Researcher: The site on this target, a GIY-YIG domain-containing protein, mixes hydrophobic side chains with charges of both signs and exposed backbone. How can an antibody Fv cover the greasy parts while satisfying the polar groups?

The target is: MKGVYILRIFLDRDKRIRIGSLDTIDFKKGLYAYVGSAMGGLEQRIGRHLRKNKKMHWHIDYLLGKAEIIKVLVRETNSKSEECTAAAELKKSGGAPVYGFGCSDCKCKSHLFYFKSLSMMKIDNYRLLKL

The starting Fv is: VH: QVQLVQSGAEVKKPGASVKVSCKGSGYTFTKHAMHWVRQAPGQRLEWIGEIDPKDGDTKYNQKFKGRVTLTVDISASTAYMELSSLRSEDTAVYYCARGMVGIGPTYPDIWGQGTLVTVSS VL: DVVMTQSPLSLPVTPGEPASISCRSSQSVQFSENLNFLNWYLQKPGQSPQLLIYGASNRASGVPDRFSGSGSGTDFTLKISRVEAEDVGVYYCMQSYESPLTFGQGTKVEIK

Modeller: Every structure and binding effect here is computed rather than measured, so treat each as a plausible guess. Numbering is sequential along each chain. Residues marked heavy or light belong to the antibody, and the baseline is the best design so far.

Researcher: What happens with light Ser32→Phe plus light Tyr54→Leu?

Modeller: The predicted effect is strongly negative. In the baseline, light Ser32 in CDR-L1 only grazes target Tyr114 and Lys116, while light Tyr54, a framework residue, hydrogen-bonds to target Arg16 and Asp26. Leucine cannot make those bonds, and phenylalanine may crowd its neighbours, but the variant has no reliable modelled placement and neither mutation can be singled out.

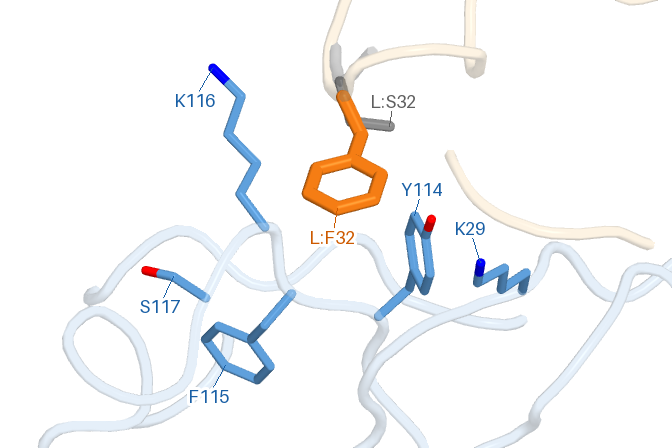
Light Ser32→Phe is shown with the old side chain gray, the new one orange, and target residues, including Tyr114 and Lys116, blue. The close-ups each come from a single predicted structure, whose polar contacts are dashed; only those that persist from model to model count as bonds in the text.

Researcher: And heavy Ile103→Ala with light Leu101→Pro?

Modeller: This pair underperforms badly in silico. Heavy Ile103 in CDR-H3 nestles among target Phe27, Lys28, Tyr32 and Tyr114, whereas light Leu101 in CDR-L3 has no lasting target contact. Alanine could leave a cavity and proline could distort its loop, but no trustworthy complex emerges to distinguish these explanations.

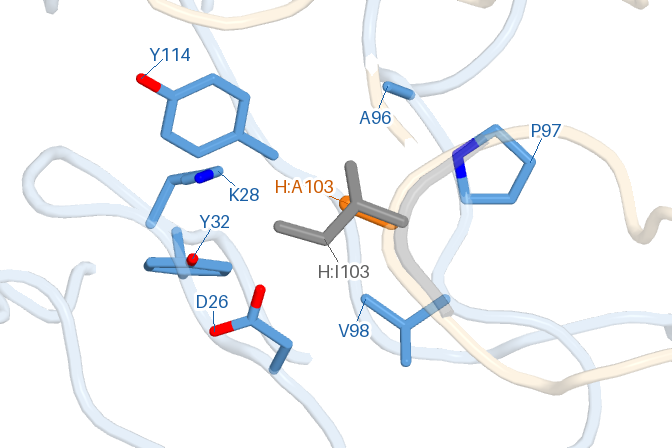
Heavy Ile103→Ala is shown near target Lys28, Tyr32 and Tyr114.

Researcher: What about heavy Lys31→His?

Modeller: It is predicted to be helpful and enters the baseline. In CDR-H1, the lysine hydrogen-bonds to target Ser21. Histidine bonds to that residue's backbone and rests against both Ser21 and target Leu22, suggesting that a compact polar ring fits better than a flexible chain. Elsewhere, the light chain gains packing against target Gly94 and Lys116 but loses its bond to Arg16.

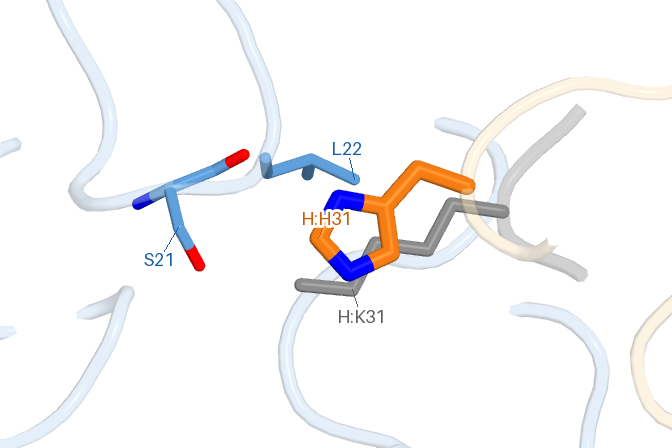
Heavy Lys31→His appears beside target Ser21 and Leu22.

Researcher: How does heavy Lys54→Ser fare?

Modeller: Its predicted effect is negative. From CDR-H2, lysine hydrogen-bonds to the backbone of target Cys103 and Cys106. Serine, probably too short to reach, makes no consistent contact. Heavy His31 also loses its hold on target Ser21. Lysine stays.

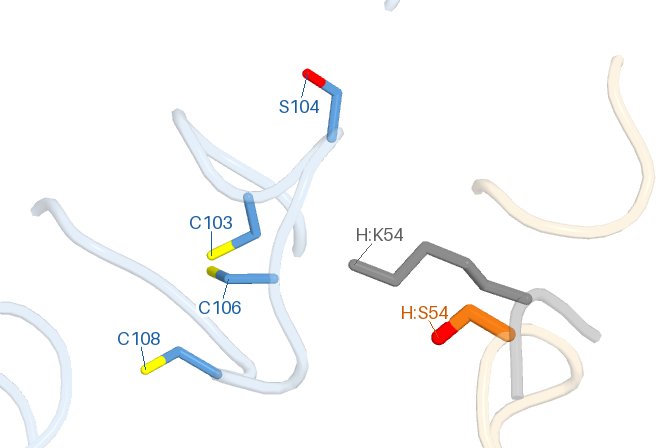
Heavy Lys54→Ser is drawn with target Cys103, Ser104, Cys106 and Cys108.

Researcher: Suppose heavy Gly104→Pro comes with light Ser32→Asn.

Modeller: Together they are predicted to be very harmful. Heavy Gly104 makes a backbone-to-backbone hydrogen bond with target Pro97, and light Ser32 now leans on target Lys116. Proline lacks an amide hydrogen and restricts the backbone, making it a suspect, but the variant cannot be placed confidently and either mutation could contribute.

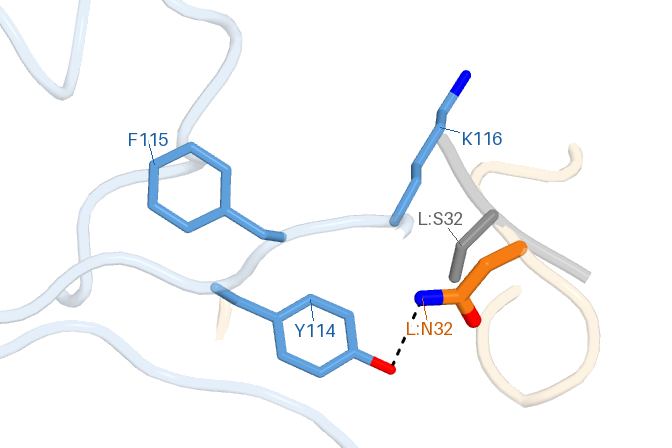
Light Ser32→Asn is shown near target Tyr114, Phe115 and Lys116.

Researcher: What does heavy Ile103→Thr do?

Modeller: It underperforms by a wide margin in silico. Threonine hydrogen-bonds to target Tyr32 and to the backbone of target Asp26 and Lys28. It keeps isoleucine's packing against Lys28 and Tyr114 but loses that against Phe27 and Tyr32. Apparently, new polar bonds do not repay the loss of hydrophobic fit in this aromatic pocket.

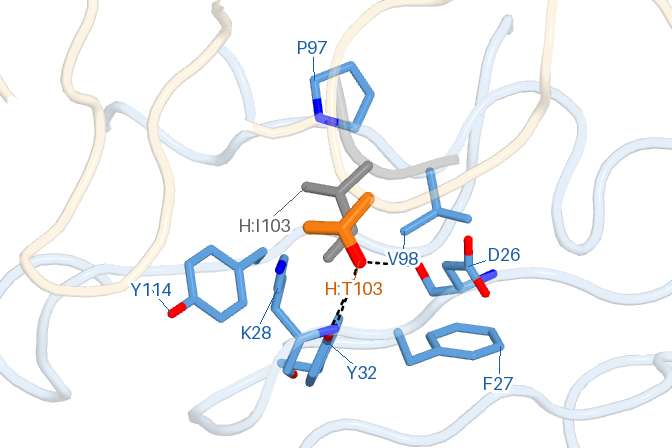
Heavy Ile103→Thr appears among target Asp26, Phe27, Lys28, Tyr32 and Tyr114.

Researcher: And heavy Ala33→Leu?

Modeller: That is predicted to be harmless, with no clear gain, so alanine remains. Either side chain at this CDR-H1 position touches target Tyr99. There seems to be room for the extra carbons, but they find no new partner.

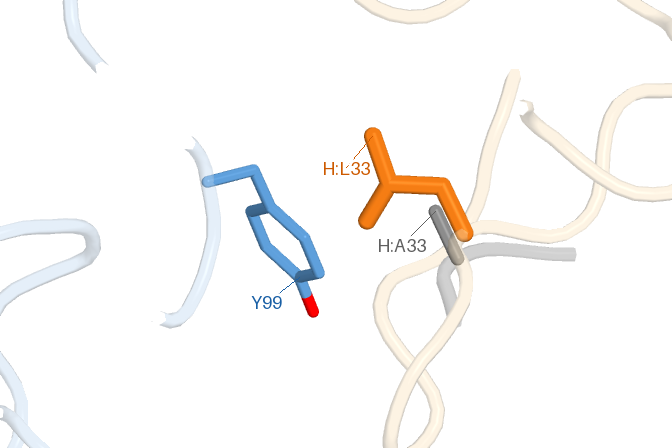
Heavy Ala33→Leu is drawn beside target Tyr99.

Researcher: How about heavy Val101→Leu?

Modeller: This variant outperforms the baseline in silico and replaces it. The baseline's valine, in CDR-H3, contacts target Ile25 and Tyr99. Leucine keeps both and also reaches target Leu22, so its extra length probably spans this hydrophobic patch better. That comes despite lost packing between heavy His31 and target Ser21, and between light Phe31 and target Gly94.

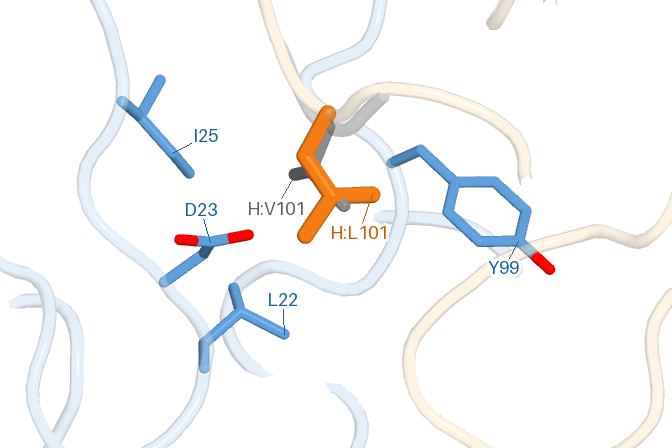
Heavy Val101→Leu is shown with target Leu22, Ile25 and Tyr99.

Researcher: What follows from heavy Lys54→His?

Modeller: A large negative effect is predicted. Histidine touches target Ser104 and bonds to its backbone, but gives up lysine's bonds to target Cys103 and Cys106. Taken with serine, this suggests that the target loop prefers a long side chain carrying a charged donor to its backbone carbonyls.

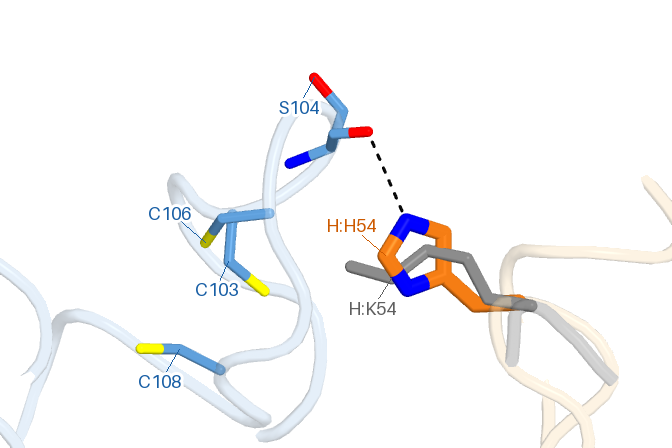
Heavy Lys54→His appears near target Cys103, Ser104 and Cys106.

Researcher: What about heavy Gly104→Pro alone?

Modeller: It is predicted to be severely harmful. Glycine's backbone bonds to target Pro97, whereas the proline variant yields no dependable complex. So proline needs no accompanying light-chain mutation to do damage, plausibly because it cannot donate a backbone hydrogen bond or adopt glycine's shape.

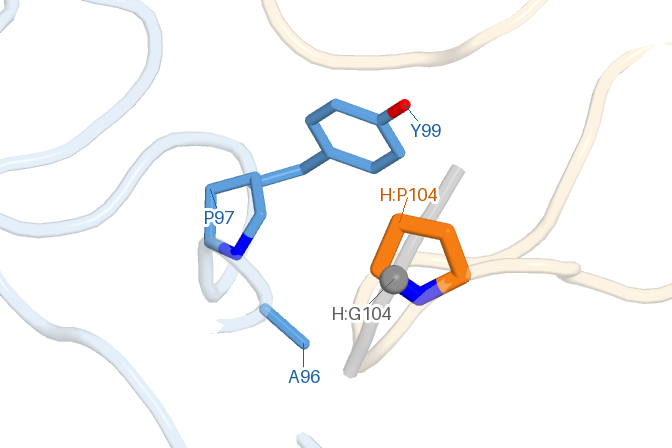
Heavy Gly104→Pro is drawn with target Ala96, Pro97 and Tyr99.

Researcher: And heavy Asp52→Leu together with light Tyr54→Arg?

Modeller: The predicted effect is positive, and both are carried forward. Heavy Asp52 in CDR-H2 hydrogen-bonds to target Tyr99 and forms a salt bridge with target Lys109; leucine instead lies against both. Heavy Asp55 and Asp57 still pair with that lysine, which may make the trade affordable.

Light Arg54 replaces tyrosine's hydrogen bond and packing at target Asp26 with a salt bridge, although it sits close to the like charge of target Arg16. Light Ser32 also gains a hydrogen bond to target Tyr114. Either mutation, or both, could account for the gain.

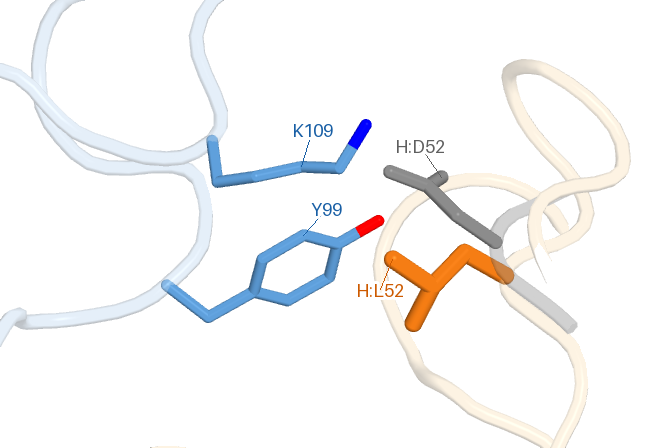
Heavy Asp52→Leu is shown beside target Tyr99 and Lys109.

Researcher: What if heavy Ile103→Ala is paired with light Arg54→Tyr?

Modeller: The combination greatly underperforms in silico. Of isoleucine's pocket contacts, alanine keeps only target Tyr114, while light Tyr54 returns from a salt bridge to a hydrogen bond and packing at target Asp26. Heavy Thr106 also leaves target Tyr99, though contacts appear elsewhere, including a salt bridge from heavy Arg98 to target Asp23. The emptied pocket is a likely cause, but this variant does not isolate it.

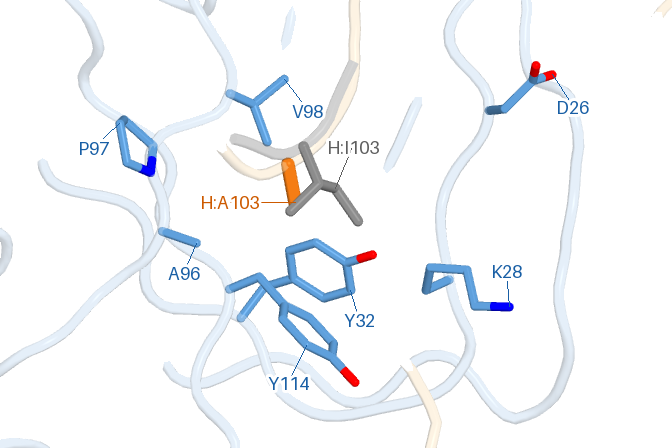
Heavy Ile103→Ala appears with target Lys28, Tyr32 and Tyr114.

Researcher: How does heavy Gly104→Val compare?

Modeller: Its predicted effect is sharply negative. Valine retains the backbone bond to target Pro97 and adds packing against Pro97 and Tyr99. However, heavy Leu101 loses target Tyr99, heavy Ile103 loses target Phe27, and heavy His32 loses its bond to target Asp23. A side chain here seems to displace its neighbours, so keeping the backbone bond is not enough.

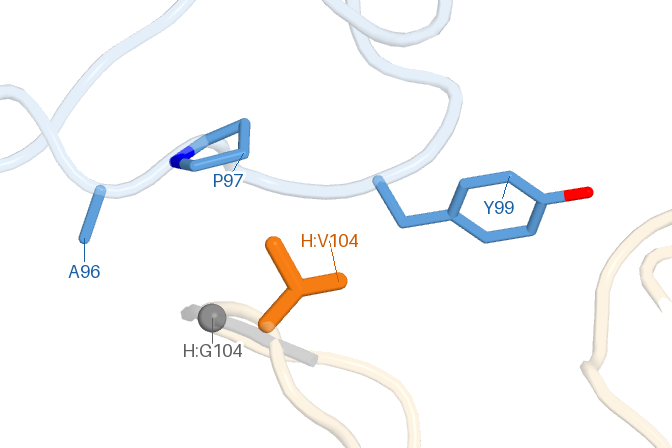
Heavy Gly104→Val is drawn near target Ala96, Pro97 and Tyr99.

Researcher: And heavy His31→Lys?

Modeller: The reversal is predicted to be harmful, so histidine stays. Both residues touch target Leu22 here, but lysine bonds to target Ser21 without histidine's backbone interaction, and heavy His32 loses its bond to target Asp23. Histidine's advantage may therefore lie in hydrogen-bond geometry more than in simply reaching Leu22.

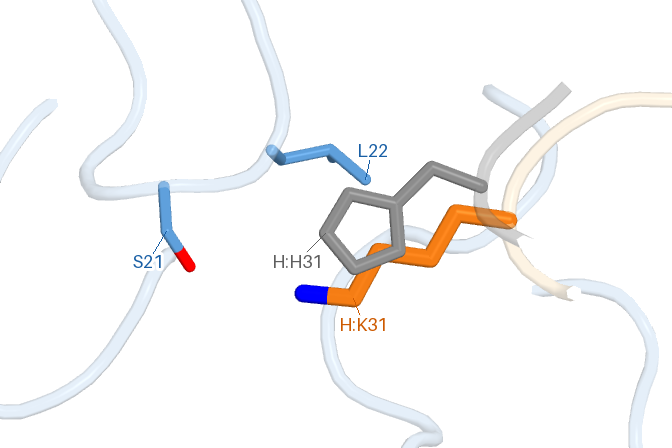
Heavy His31→Lys is shown beside target Ser21 and Leu22.

Researcher: What does heavy Ile103→Tyr give?

Modeller: It underperforms heavily in silico. Isoleucine fits among target Phe27, Lys28, Tyr32 and Tyr114, but with tyrosine no convincing arrangement is found. The ring may be too bulky, though there are no contacts to confirm that.

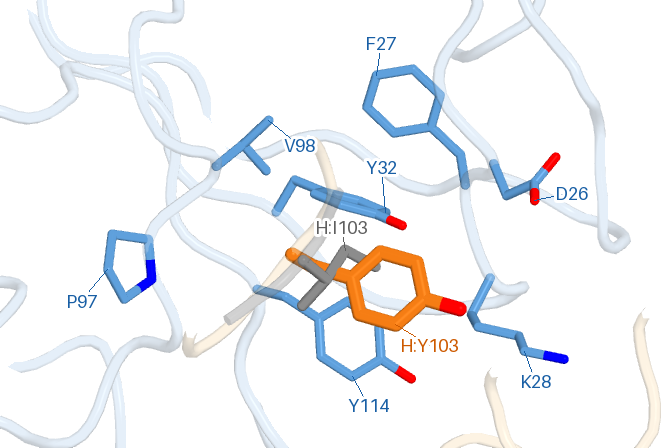
Heavy Ile103→Tyr appears among target Phe27, Lys28, Tyr32 and Tyr114.

Researcher: Which design ranks highest overall?

Modeller: The one carrying heavy Lys31→His, Asp52→Leu and Val101→Leu with light Tyr54→Arg. It far outperforms the start in silico, and its interface is predicted with confidence.

Its sequence is: VH: QVQLVQSGAEVKKPGASVKVSCKGSGYTFTHHAMHWVRQAPGQRLEWIGEILPKDGDTKYNQKFKGRVTLTVDISASTAYMELSSLRSEDTAVYYCARGMLGIGPTYPDIWGQGTLVTVSS VL: DVVMTQSPLSLPVTPGEPASISCRSSQSVQFSENLNFLNWYLQKPGQSPQLLIRGASNRASGVPDRFSGSGSGTDFTLKISRVEAEDVGVYYCMQSYESPLTFGQGTKVEIK

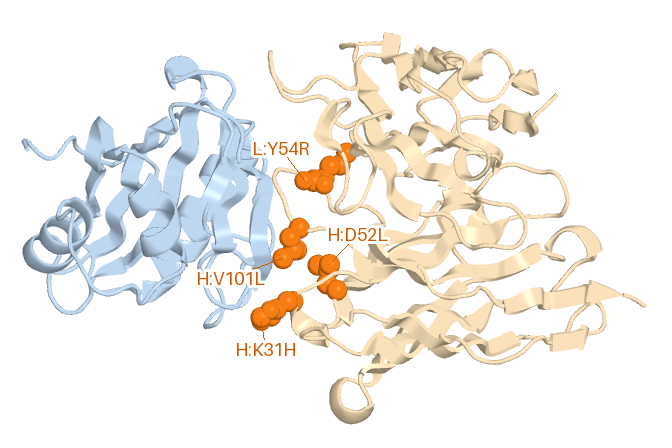
The whole final complex is shown with the target pale blue, the binder pale orange, and side chains that differ from the start as orange spheres.

Researcher: So what does this target want from a binder?

Modeller: The predictions favor a closely fitted hydrophobic CDR-H3: leucine at heavy 101 across target Leu22, Ile25 and Tyr99, isoleucine at heavy 103 in the aromatic pocket, and glycine at heavy 104 against target Pro97.

Around that core, they favor side chains that bond to the target's backbone, with heavy His31 at Ser21 and heavy Lys54 at Cys103 and Cys106. Heavy Leu52 against target Tyr99 and light Arg54 opposite target Asp26 are supported only as a pair. The modelled interface also keeps heavy Asp55 and Asp57 at target Lys109, and light Phe31 and Leu35 on target Tyr114, though no variant tests them.

The predictions argue against polar, bulky or probably very small replacements at heavy 103, proline or valine at heavy 104, and shorter side chains at heavy 54. Extra contacts appear to be worth little when they cost the fit of the core.